# Nanobody design against a bacterial NAD(P)-binding domain-containing protein

Target: MTLPTGWLPEIGVIGTGRMGTRLAAMFARAGRRVILGSRDPRRAEAIVEALGVPRLHAGTYEDAASAPAVLPALFLRDELIQHLEALRGHLSGKLLIDISNPFNDDYSDFLTPWDGSSAELLQQQFPEARIVGAFKNVWSEVFDRPLFDGVTSDVLVTGDDELAKQAFLNLAADTPFRYLDAGPLRNSRTVERLTLLTGRLGRQLDIYPTMNWRLLGQTVKAA

Starting nanobody (numbered sequentially along the chain): EVQLVESGGGLVQPGGSLRLSCAASDYISSLFQLGWYRQAPGKGREFVAAIWSDESTNYADSVKGRFTISRDNSKNTVYLQMNSLRAEDTAVYYCAAISFRGDPDVYWGQGTQVTVSS

The predicted pose of the binder on its target:
């Protein structure tokens, strides 16, 4: 792990799994300066070398957390909160992009009650951070071919801090999605649970896992 | 496990052309990314070109306009067409792939030598 002198990350992605690797690649290809962090630096280095994207560097979790925006790509059941607790000294004032859904082990239901969400749990646990929920409604495979016959699909963005939501939207510029402000952080309850419905419909229609939502509408203003 | 086998290397004069092939043991349409990398003697391995799952491509600045990456899904093969070769293109060329059969894994070929010499 070595960063060029004077190089400053814009976003740190924590975890080298299915979502973390895809998101790190997407942001870096869109022109963001990205650290992909791992507990195993050799794994992150191997992935970053193979991706070959100039704005993408490998590092530790602490290296990734040094960025002004931090995206933990870990499952709640895989000690997400414990890992973030170990990084607490880096989180004050940070944009924390929560992509997590609180699935149980067999993906049949959520660990959170209906009046709660993973995003709200993280905001309660880390009040010093500015939590934005994003990508919760997007399956990892969608990032492999994000246009559906030339049409973008939606990413639903939640958060209580309007400046943090705007900062997220700026980071996501030039990525191949339409980003919709879905209101306060508590709306993550709906956005997270939408994945259970999306997964069921995807399997029922034989389009799983390459499906997403696009909110269609018509402007109703009269001339 | 994805196995990758490079071929097509050799000795070529400056200004000449070569076409490298990378045959994959898995369907290349299922891979997140395939790319070409090179390592000159005494130097680190450097990125040359990649083709992604959505068929977009990117190139190192040093090869733009001279090298073209492409794929043939029916032959499970990725190609690197190298034109206008220069002495500094002399290297061992490696094919690499990233697969998501769960968590991402990286696979490397054994390499093929390209030598550009008058």

All structures and outcomes here were predicted by computation, and none has been checked by experiment.

## The CDR3 and CDR2 loops

Each design was built on the template, the best sequence so far, and compared with it. The first made two CDR3 swaps, F100D + V106L. The nanobody's Phe100 had rested against Arg18, Thr21 and Arg22 of a target helix, and its Val106 against the target's Ile47 and Ala50. The modelled interface deteriorated sharply, and no reliable pose emerged. Aspartate might seem to suit arginines, but their stems also offer nonpolar surface, which it would cover poorly. The longer leucine could equally have been responsible.

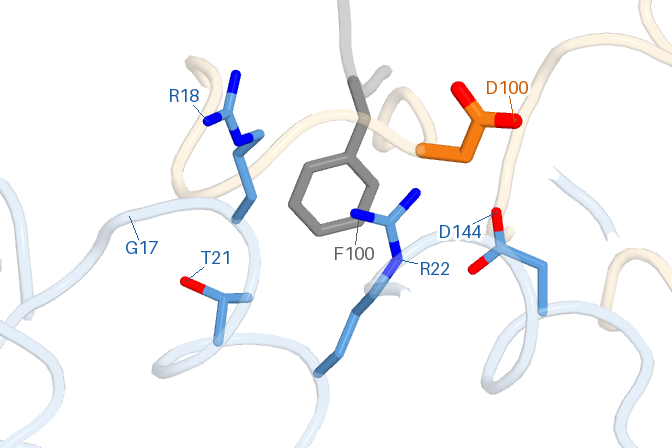
F100D overlaid on the template's pose near target Arg18, Thr21 and Arg22, with the old side chain gray, the new one orange and target residues blue. The close-ups each come from a single predicted structure, whose polar contacts are dashed; the discussion ignores those that don't recur across predictions.

S53L + D54N altered CDR2. Ser53 had nestled against the target's Asp144, hydrogen-bonding to that residue's backbone and, through its own backbone, to Arg145. Asp54 had shared a backbone-to-backbone hydrogen bond with Asp144. This design came out far behind in the prediction, with its placement uncertain. Such close backbone pairing may leave little room for leucine, although the lost charge at position 54 could also have mattered.

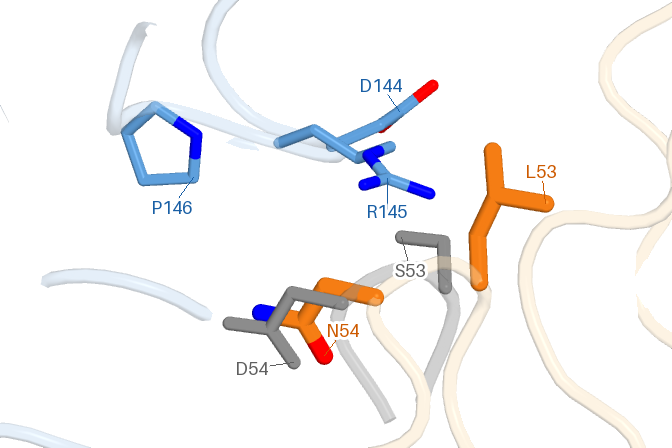
S53L + D54N beside target Asp144, Arg145 and Pro146.

I98L + P104Q returned to CDR3. Ile98 had lain against the target's Ala50 and Leu51. Pro104 had covered the target's Thr16, Gly17 and Thr21, with a backbone hydrogen bond to Arg43. The pair scored far below the template and could not be docked with confidence. Leucine branches differently from isoleucine, and glutamine lacks proline's constraint on the backbone, so either might have spoiled the loop's fit.

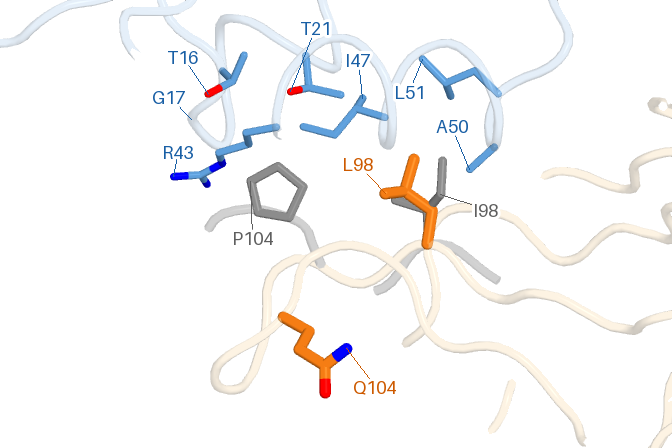
I98L + P104Q among target Thr16, Gly17, Thr21, Arg43, Ala50 and Leu51.

## Around nanobody Trp52 and Pro104

W52F changed only the CDR2 tryptophan, which had spanned the target's Ala25, Arg29, Leu51 and Val53. The swap was predicted to be very harmful, leaving no dependable model of the complex. Aromatic character alone was evidently insufficient. The broad indole ring was probably needed to reach across this largely nonpolar patch.

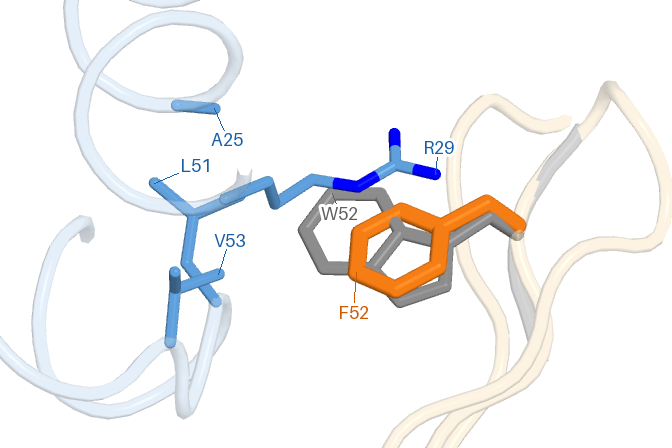
W52F facing target Ala25, Arg29, Leu51 and Val53.

P104Y put an aromatic ring in place of the proline lying over the target's Thr16, Gly17 and Thr21. The modelled interface deteriorated greatly, and the nanobody found no convincing position. A compact proline can sit close to the backbone around a glycine, whereas tyrosine may have been too bulky or left CDR3 too flexible.

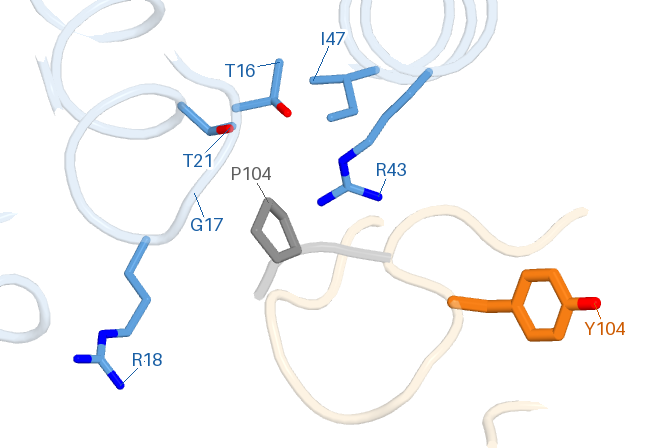
P104Y overlaid on the template's pose near target Thr16, Gly17, Thr21 and Arg43.

P104R gave the same position, whose backbone had bonded to the target's Arg43, a long, positively charged side chain. It scored far below the template. Arg104 made no lasting contact with the target. The nanobody's Asp105 instead formed a salt bridge with Arg43 and leaned on Ile47, while its Phe32 lost touch with the target's Asp144. As with the other replacements here, removing proline had probably cost a snug fit, and the new salt bridge did not compensate.

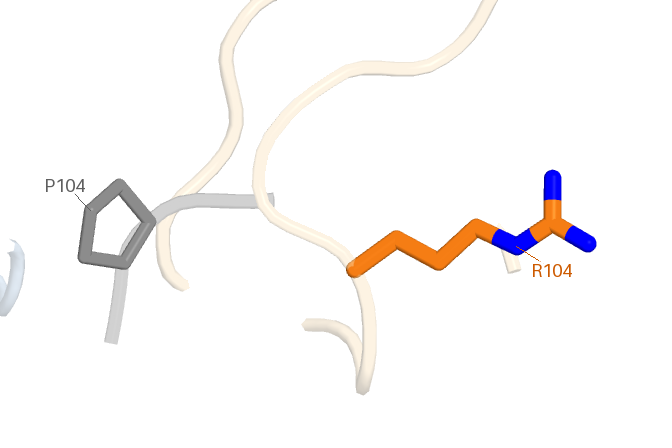
P104R with the old nanobody overlaid on the new pose, and no target residue near enough to draw.

Q33P + W52Q changed two residues that shared the target's Leu51. Gln33, in CDR1, had hydrogen-bonded to the backbone of Ala50 and Leu51, while Trp52 had covered the patch running from Leu51 to Arg29. The design fell far behind in the prediction and gave no trustworthy pose. Proline cannot donate hydrogen bonds, and glutamine offers much less nonpolar surface than tryptophan, so either loss might have been enough.

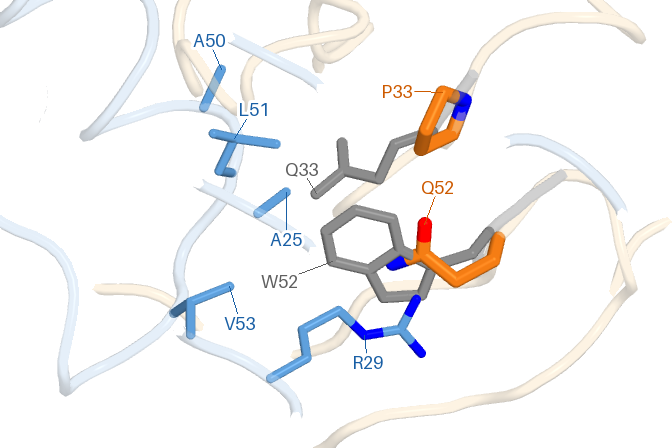
Q33P + W52Q overlaid on the template's pose near target Ala25, Arg29, Ala50, Leu51 and Val53.

## Around nanobody positions 54 and 100

D54S + F100G shortened both the aspartate paired with the target's Asp144 and the phenylalanine resting on its Arg18, Thr21 and Arg22. The result scored well below the template, by a large margin. Ser54 kept the backbone pairing, and the backbone of Gly100 bonded to Arg22, but the ring's packing was gone. The nanobody's Glu55 also lost its salt bridge to the target's Arg145, despite small gains elsewhere. Stripping nonpolar cover from the helix was a plausible cause, though the two swaps could not be separated.

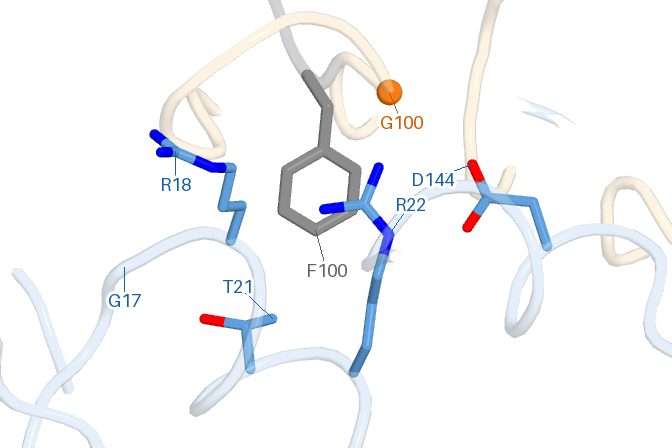
The F100G swap near target Arg18, Thr21, Arg22 and Asp144.

F100L exchanged that same ring over Arg18, Thr21 and Arg22 for a branched aliphatic side chain. The modelled interface improved, and this design became the template. Leu100 no longer reached Arg18, but it still packed against Thr21 and Arg22 and added a backbone hydrogen bond to Arg22. Leucine probably let the loop settle against the helix while preserving the nonpolar contact that glycine could not supply.

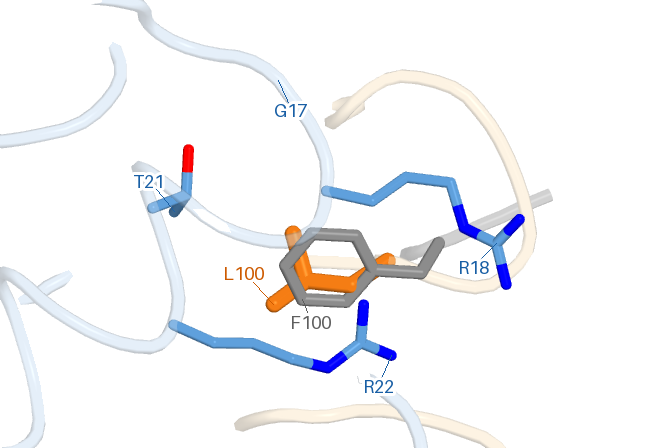
F100L beside target Gly17, Arg18, Thr21 and Arg22.

D54E lengthened the CDR2 aspartate whose backbone had bonded to the target's Asp144. Although it conserved the charge, the swap was predicted to be strongly harmful. Glu54 lost that bond and merely grazed Arg145. The nanobody's Trp52 came away from the target's Ala25, Leu51 and Val53, while its Phe32 and Gln33 picked up contacts with Arg29. Aspartate may have supported a particular CDR2 shape, so that replacing it disturbed the tryptophan's packing too.

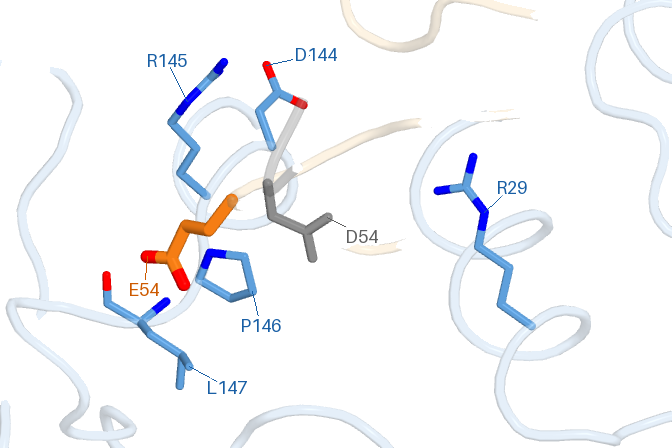
D54E near target Arg29, Asp144, Arg145 and Pro146.

N58S + L100Q replaced a CDR2 asparagine that had only brushed the target's Gly52, along with the leucine on Thr21 and Arg22. The design came out behind in the prediction. Ser58 had no persistent partner, and Gln100 left the helix to hydrogen-bond with the target's Asp144. The nanobody's Asp105 gained a salt bridge to Arg43, while its Pro104 lost contact with Thr16. New polar bonds apparently did not make up for the leucine's packing, though N58S may have contributed.

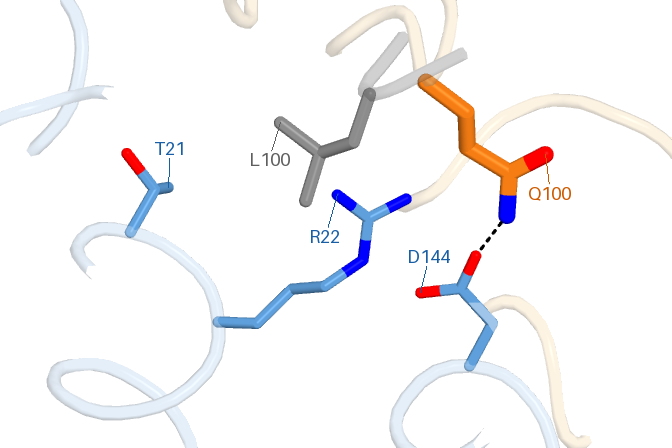
The L100Q swap near target Thr21, Arg22 and Asp144.

## The CDR2 turn and CDR3

S56G + S99D changed one serine in each loop. Ser56 had hydrogen-bonded to the target's Arg29, while Ser99 had no stable contact with the target. The pair scored above the template, and both swaps were carried forward. Gly56 only skimmed Arg29 and Asp99 still lacked a partner, but the nanobody's Asp54 now formed a salt bridge with Arg29. Glycine may have given the turn room or flexibility for that pairing, and the added negative charge may have suited this arginine-rich surface. Neither swap was tried alone.

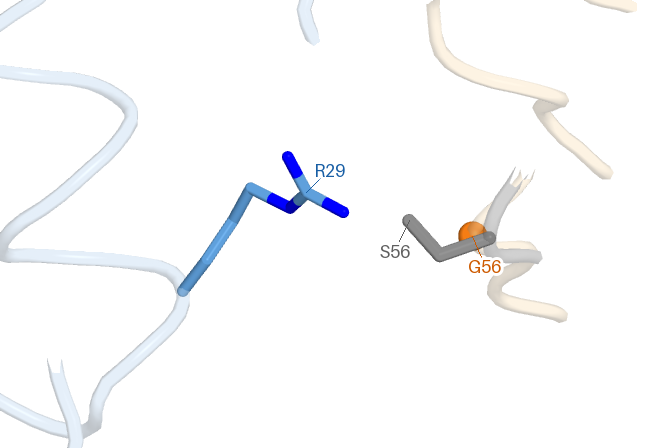
The S56G swap beside target Arg29.

W52Y + L100R replaced the tryptophan over the target's Ala25, Arg29, Leu51 and Val53 and the leucine against its Thr21 and Arg22. The modelled interface deteriorated severely, and the pose became unreliable. Tyrosine, like phenylalanine, probably covered too little of the tryptophan's patch, while arginine would have brought positive charge close to Arg22. Their separate effects remained unknown.

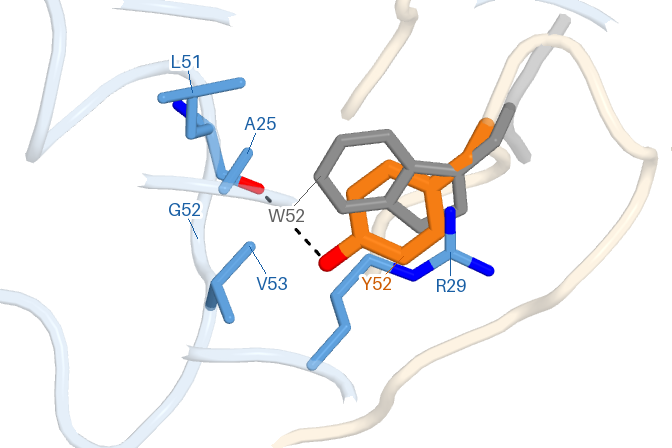
The W52Y swap facing target Ala25, Arg29, Leu51 and Val53.

S53A removed the hydroxyl from the serine that had bonded to the backbone of the target's Asp144. It was predicted to be harmless but brought no clear gain, so the template kept serine. Ala53 still sat against Asp144 and retained the backbone bond to Arg145. That arginine lost its salt bridge with the nanobody's Glu55 but gained a bond to the backbone of the nanobody's Ser29. Small size seemed to matter more here than the hydroxyl.

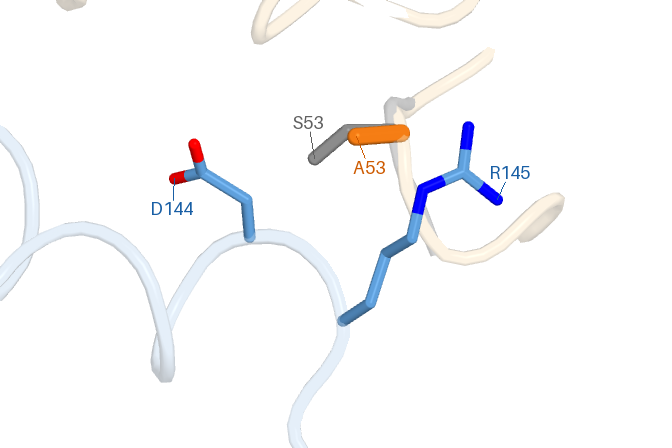
S53A beside target Asp144 and Arg145.

## What the target wants from a binder

The best design carried S56G + S99D + F100L. It came out far ahead of the starting nanobody in the prediction, with a confidently modelled interface.

Its sequence: EVQLVESGGGLVQPGGSLRLSCAASDYISSLFQLGWYRQAPGKGREFVAAIWSDEGTNYADSVKGRFTISRDNSKNTVYLQMNSLRAEDTAVYYCAAIDLRGDPDVYWGQGTQVTVSS

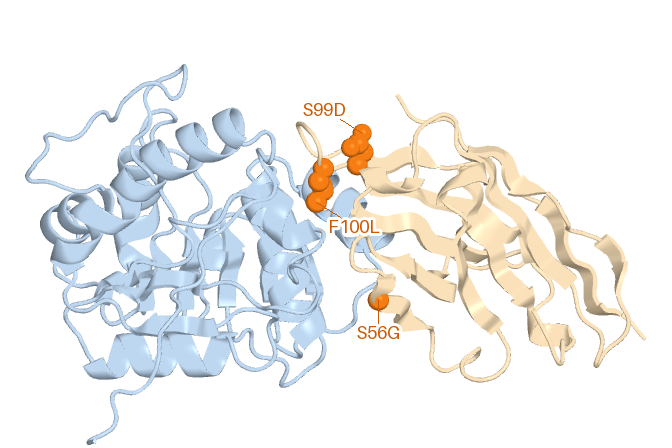
The whole final complex, with the target pale blue, the nanobody pale orange and the side chains changed from the start shown as orange spheres.

The predictions favored nonpolar cover of the target's helices. The nanobody's Trp52 spanned Ala25, Arg29, Leu51 and Val53, and its Leu100, preferred to phenylalanine, lay against Thr21 and Arg22. Its compact Pro104 sat over Gly17. In CDR2, the models favored a small residue at 53 and aspartate at 54, pairing with the target's Asp144–Arg145 loop and Arg29. Gly56 and Asp99 were favored as a pair.

The nanobody's Gln33, Ile98 and Val106 held the target's helix from Ile47 to Leu51, but were only changed alongside other residues. Phe32, Glu55 and the framework residues Tyr37, Arg45, Phe47 and Trp108 also made contacts and were never varied.

The clearest predicted things to avoid were a smaller ring at 52, bulky replacements for Pro104 and a longer acid at 54. Designs with glycine, polar or charged residues at 100 also fared poorly, though each carried a second swap.